# Binding the edge of a LytTR-type domain

The surface covered by this 71-residue minibinder combined an exposed strand, neighbouring helices and a hydrophobic chain end, with charged residues around the rim. It belonged to an HTH LytTR-type domain-containing protein from Fructilactobacillus lindneri. All structures, and all judgements of whether a replacement strengthened, weakened or preserved binding, were computed rather than measured.

Target sequence: MKIYFNIKDSFIDPFVTINAKEKTKSLEELAVDIERITKQKLIYGYVDNQKFAIPLQEIIRFYTYQNIVYCKTDRQNYRIKQRIYQLNNLLSAKEFVQISSSEVVNLDYVKQFSLSKLGSYEVRLKNNEILFASRRFVQKIKRELI

Starting binder: GITIEEYEKGDKKIKTIRVRDYRLTLVQKGEKRFYLILEEEGDEDATIDFVDSLKELDELAERTIEEILNQ

Predicted starting complex, target first:
């Protein structure tokens, strides 16, 4: 399959057109995959037994409490079914960074990392909440940000 | 003295400034993310400050350099 770019200032939102002699099963599967990739990324969370679709840009951080993973937003905390290590496979490392074995933070909500072996490994959020990074993740954080 | 190095890495524009025992790394990632990494050479410690614009990044770097030079 050949891929071409058609770039015009008049295109406000990008779109995809699949051009073929006939609509095959494999092309239908490709269209579904493209739609999934290009849609707003979200994750499902739960409050009591209610399921919510949560846009990733609204999530401040993921954390573990009593062996359950939650995500925090400005609205409320939601239980999610994923484990922390599964989030690394689902999330872009460019937007979320793991700061400990039990916590992942959204870089859009971070004000400062203060990574001092003589002090503490602090992550200050824009709402002035303080999180703590583990020593093991300090070099990974630095590498991901440079 | 003061040395300055500039380069690009993927979608990042990076400026590294060395002054005395410090390294300042100014990063612009895309159009919306700006941060300053301050490190002391020979030390693994770092401070990373996020700001909202290139102007604020440059201003933060200038203040940081002035503080270093006044030590």

The binder's fifth strand paired with the target's strand through backbone hydrogen bonds, I48 to target F113 and F50 to target K111. Its fourth strand presented R33 to target D108, and Y35 and I37 to the target's terminal L145 and I146. Below, residues numbered 94 or higher are the target's, and the rest are the binder's. Each trial began from the best design so far, called the parent sequence.

## Trial 1

Replacing R to E at position 33 and D to Q at position 49 put the design far behind in the prediction. R33 had formed salt bridges with target E95 and D108, whereas E33 brought a negative charge near D108. Q49 still touched Q112 but lacked the hydrogen bond. Charge reversal seemed the likelier cause, though the two were not separated.

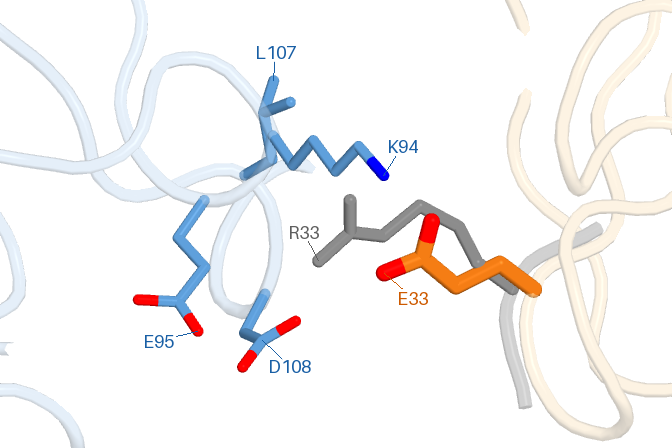
R to E at position 33 near target K94, E95, L107 and D108, with the old side chain gray, the new orange and the target's residues blue. These views use one predicted model apiece and draw its polar contacts as dashes; some don't hold up in repeat predictions, and the text doesn't count them.

## Trial 2

With Y to L at position 35 and F to M at position 50, the binder was predicted to bind much more weakly. L35 still met target L145 but had no hydroxyl to bond to its backbone. M50 preserved strand pairing and contact with V110, yet lost the ring's packing against K111, F113 and L145. Either replacement could have contributed.

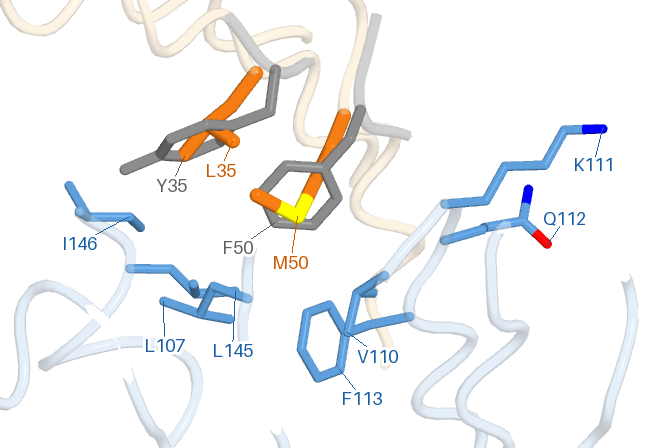
Y to L at position 35 and F to M at position 50, with target V110, F113 and L145.

## Trial 3

The pair K to I at position 9 and E to K at position 44 came out behind in the prediction. First-strand K9 had only grazed target I146, and loop position 44 kept its backbone bond to K142. Elsewhere, K12 and A46 lost packing. A lysine near positively charged K142 may have been unfavourable.

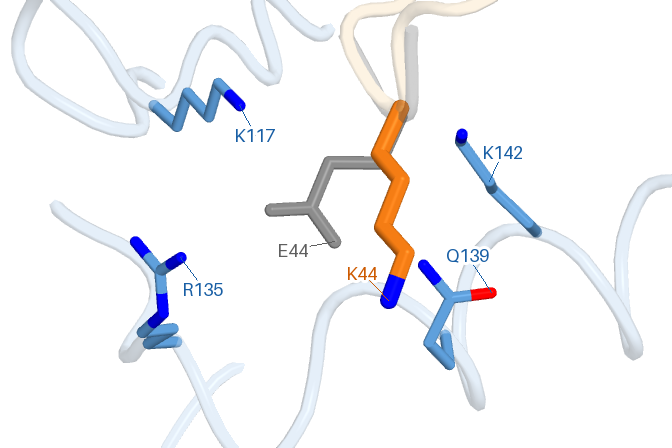
E to K at position 44, with target K117, R135, Q139 and K142.

## Trial 4

Combining K to R at position 29 with A to P at position 46 gave tighter predicted binding, and both entered the parent sequence. On the third strand, R29 lay against target K94 despite their like charges. P46, lacking an amide hydrogen, gave up alanine's backbone bond with L115 and accepted one from Y121. Proline may have steadied the loop, but neither replacement was tested alone.

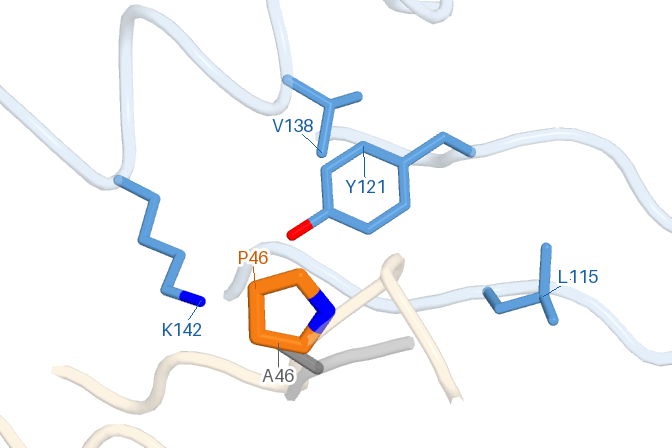
A to P at position 46, with target L115, Y121, V138 and K142.

## Trial 5

The variant carrying D to Y at position 11 and Y to A at position 35 fell far behind in the prediction. It could not be placed reliably on the target, so its contacts were unknown. The replacements removed the charge that paired loop residue D11 with K94 and the ring that met L145, both plausible anchors.

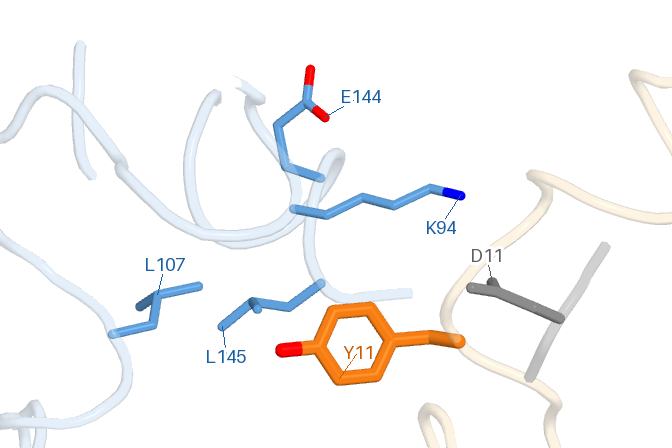
D to Y at position 11, laid onto the earlier design's pose, with target K94, L107, E144 and L145.

## Trial 6

Much weaker binding was predicted for K to F at position 9 with T to A at position 47. In this parent sequence, K9 touched target I146 and bonded to its backbone, while F9 made no lasting contact. On the fifth strand, the smaller A47 lost threonine's contact with Q112. The cost may have come from either site.

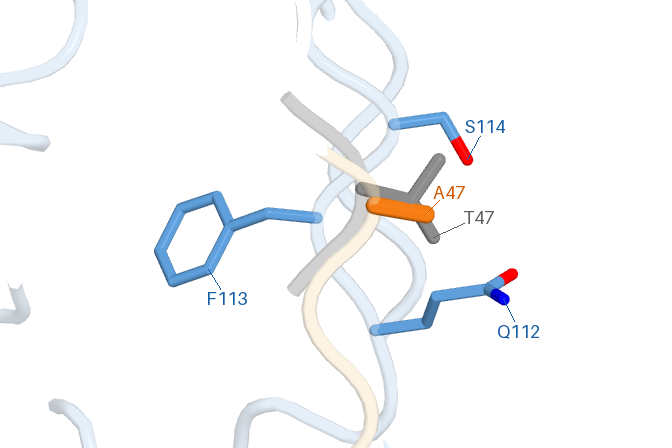
T to A at position 47, with target Q112, F113 and S114.

## Trial 7

Together, Y to F at position 7, I to F at position 14 and I to A at position 48 came out far behind in the prediction. Position 7 stayed out of the interface. F14 settled against target I146, while K9 and K12 lost packing there. A48 kept strand pairing and touched F113 but no longer reached L145, perhaps leaving that hydrophobic patch underfilled.

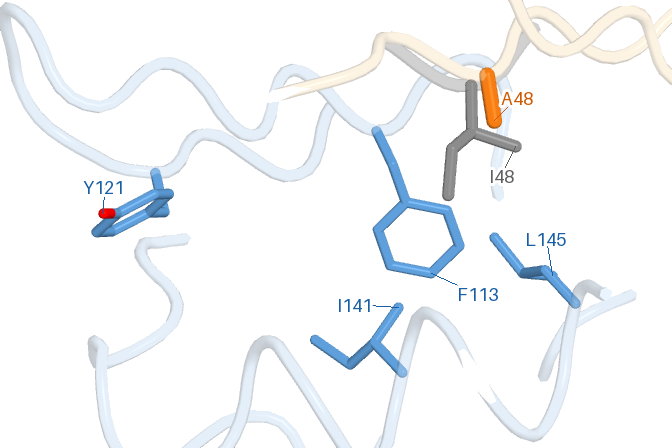
I to A at position 48, with target F113, Y121, I141 and L145.

## Trial 8

On its own, F to V at position 50 came out ahead in the prediction and joined the parent sequence. V50 retained the backbone bond with target K111 but packed only against V110. Elsewhere, T25 reached I146 and I37 reached K142, while R33 and Y35 lost bonds to the target backbone. Valine suits strands, and its smaller size may have let the binder settle differently.

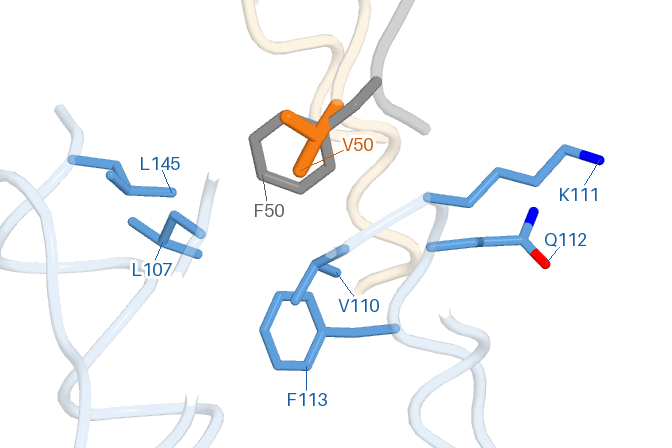
F to V at position 50, with target V110, K111 and F113.

## Trial 9

Predicted binding weakened greatly with P to F at position 46. The ring lay against target L115, V138 and K142, and the backbone bond switched from Y121 to L115. However, the recently gained T25 and I37 contacts disappeared. Added bulk or lost proline rigidity may have shifted the binder, outweighing the richer local packing.

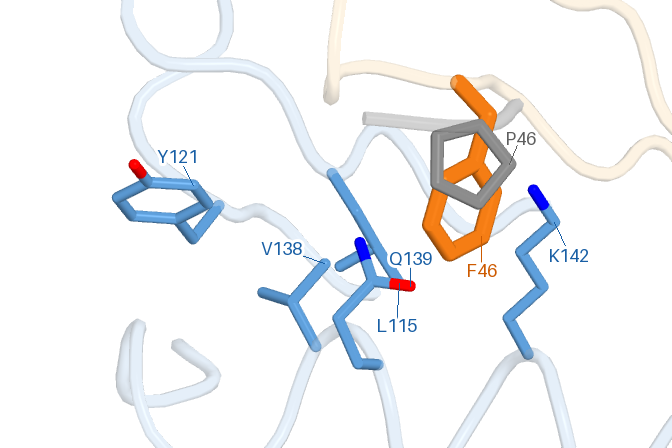
P to F at position 46, with target L115, Y121, V138 and K142.

## Trial 10

The replacement D to T at position 49 left the prediction about level and was not retained. Threonine kept the hydrogen bond to target Q112, although aspartate's packing was lost. This suggested that a small polar side chain sufficed, without a negative charge.

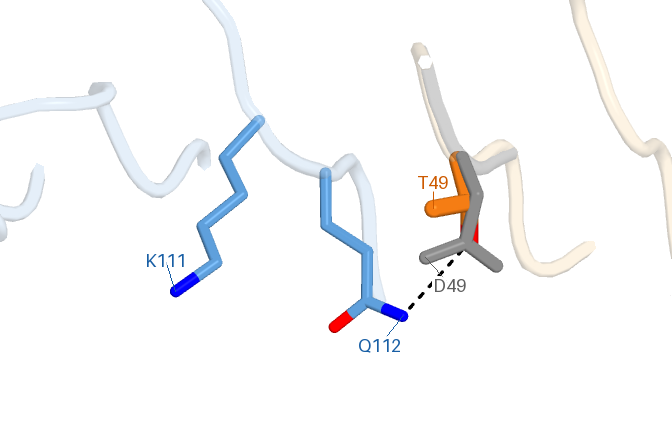
D to T at position 49, with target K111 and Q112.

## Trial 11

With K to G at position 9 and R to M at position 33, the design trailed far behind in the prediction. No dependable bound arrangement emerged. Glycine had no side chain to reach target I146, and uncharged methionine could not reproduce the salt bridge with D108, so both losses may have mattered.

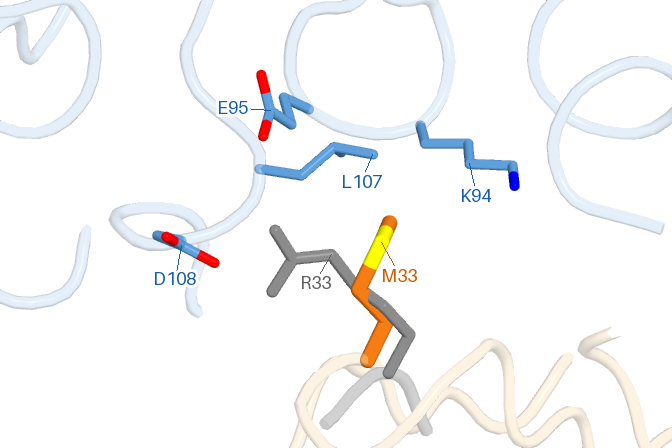
R to M at position 33, with target K94, E95, L107 and D108.

## Trial 12

A binder with R to K at position 20, P to F at position 46 and V to F at position 50 was predicted to bind more weakly. Loop position 20 made no persistent contact either way. F46 spread across target Y121, V138, Q139 and K142, and F50 regained F113, but T25, D45 and T47 lost contacts. Given trial 9, F46 was the likeliest liability.

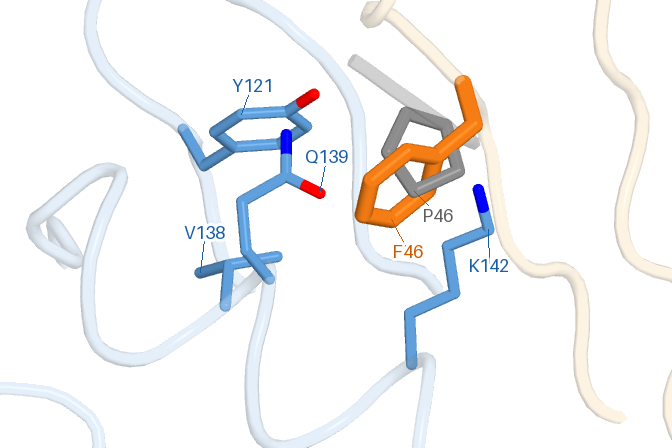
P to F at position 46, with target Y121, V138, Q139 and K142.

## Trial 13

The prediction placed E to P at position 44 with T to I at position 47 far behind. P44 kept the backbone bond to target Q139, and I47 touched S114 as well as Q112, so local contacts did not explain the drop. Packing lost by K12, and D45's lost bond to Y121, hinted at a wider shift.

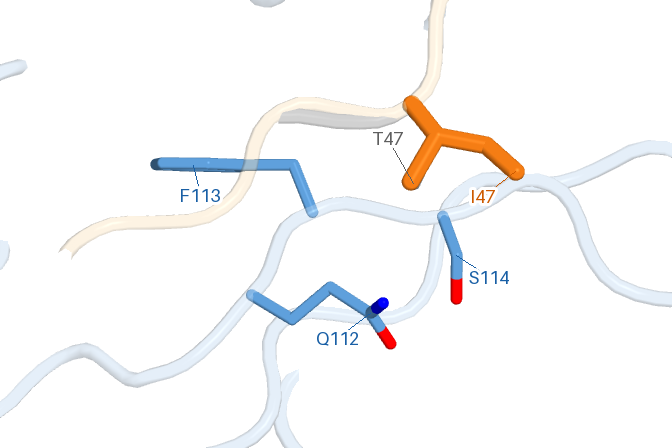
T to I at position 47, with target Q112, F113 and S114.

## Trial 14

The single replacement R to V at position 33 was predicted to weaken binding greatly, and the binder's placement became uncertain. Short, neutral valine could not form arginine's salt bridge with target D108. This isolated the importance of R33 and suggested that losing the charge pair had also hurt in trials 1 and 11.

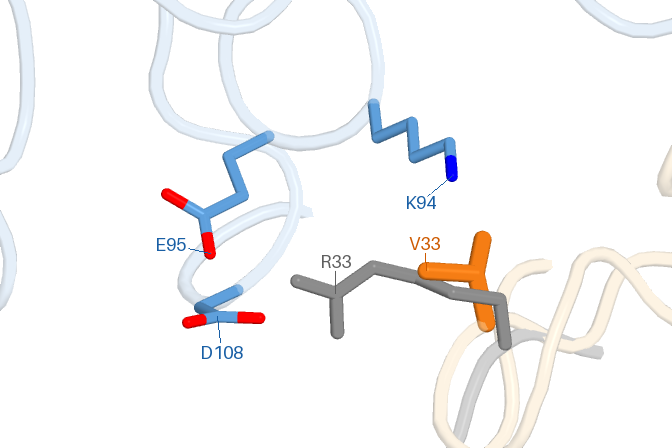
R to V at position 33, with target K94, E95 and D108.

## Trial 15

Combining K to R at position 9, K to F at position 12 and I to M at position 37 left the design far behind in the prediction. Second-strand K12 had bonded to the backbone of target E144, L145 and I146, which a phenyl ring could not do. R9 kept its bond to I146 but lost packing, and M37 lost K142. Removing the lysine amine from the target's chain end probably contributed.

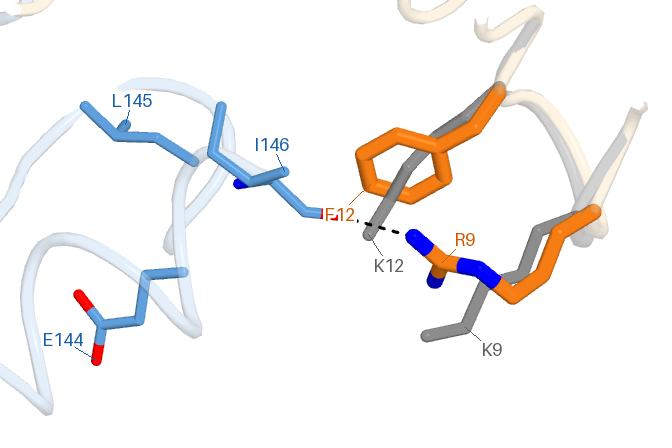
K to F at position 12 and K to R at position 9, with target E144, L145 and I146.

## Trial 16

Far weaker binding was predicted after R to I at position 33 and I to V at position 48. The modelled complex was too uncertain to read. Losing the D108 salt bridge could have sufficed, so the cost of shortening I48, previously against target F113, K142 and L145, remained unknown.

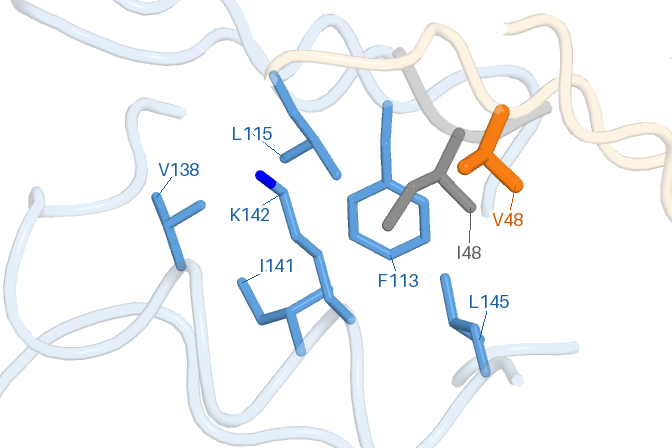
I to V at position 48, with target F113, K142 and L145.

## Trial 17

The set T to V at position 16, D to T at position 49 and V to F at position 50 came out ahead in the prediction and became the parent sequence. T49 kept the bond to target Q112, F50 covered L107, V110, K111 and F113, and R33 and Y35 recovered their bonds to the target backbone. V16 made no sustained contact but may have stabilised the second strand. Since valine had beaten phenylalanine in trial 8, position 50 could not simply take the credit.

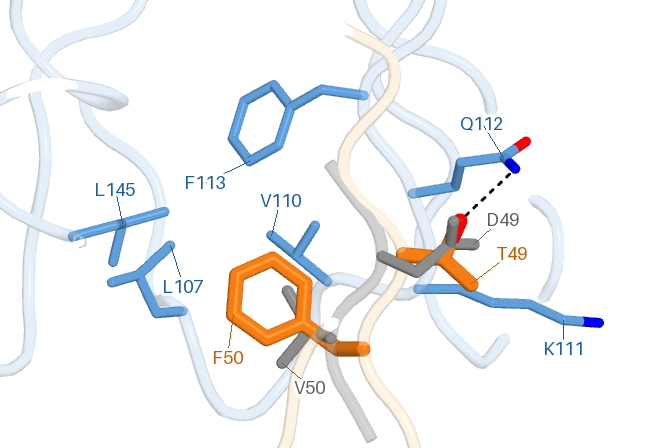
V to F at position 50 and D to T at position 49, with target L107, V110, Q112 and F113.

## Trial 18

Predicted binding was essentially unchanged by V to L at position 27 with D to N at position 45, and neither was kept. Third-strand L27 reached target I146, while K9 lost its hold there. In the loop, N45 preserved contacts with L115 and Y121 but lost the R135 salt bridge. Gains and losses may have cancelled.

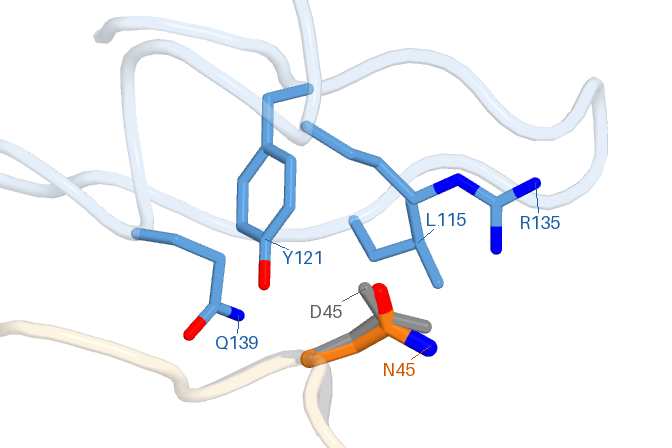
D to N at position 45, with target L115, Y121, R135 and Q139.

## What the target wants from a binder

The best design came from trial 17. It differed from the start by V16, R29, P46 and T49, had a confidently modelled interface and was predicted to bind much more tightly.

Final binder: GITIEEYEKGDKKIKVIRVRDYRLTLVQRGEKRFYLILEEEGDEDPTITFVDSLKELDELAERTIEEILNQ

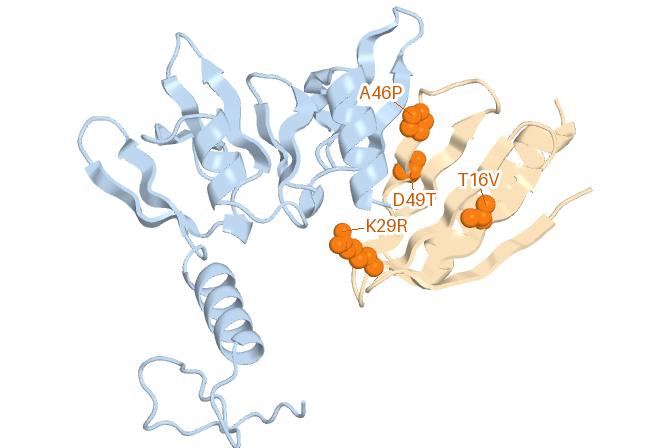
The final complex, with the target pale blue, the binder pale orange and side chains differing from the start as orange spheres.

The predictions most clearly favored arginine at position 33, facing target D108. They also favored a strand paired with target K111 and F113, carrying hydrophobic isoleucine at 48, a small hydrogen-bonding residue at 49, and valine or phenylalanine at 50, apparently depending on context. In the preceding loop, proline at 46 fared better than a bulky ring.

Around the target's terminal L145 and I146, the favored designs kept lysines at 9 and 12 and tyrosine at 35, which combined packing with hydrogen bonding. These residues, like T47 and I48, were only ever replaced alongside others, so their individual roles remained inferred. The predictions argued against neutralising or reversing the charge at 33, stripping hydrogen-bond donors from around the target's chain end, and adding bulk at 46 merely to gain contacts.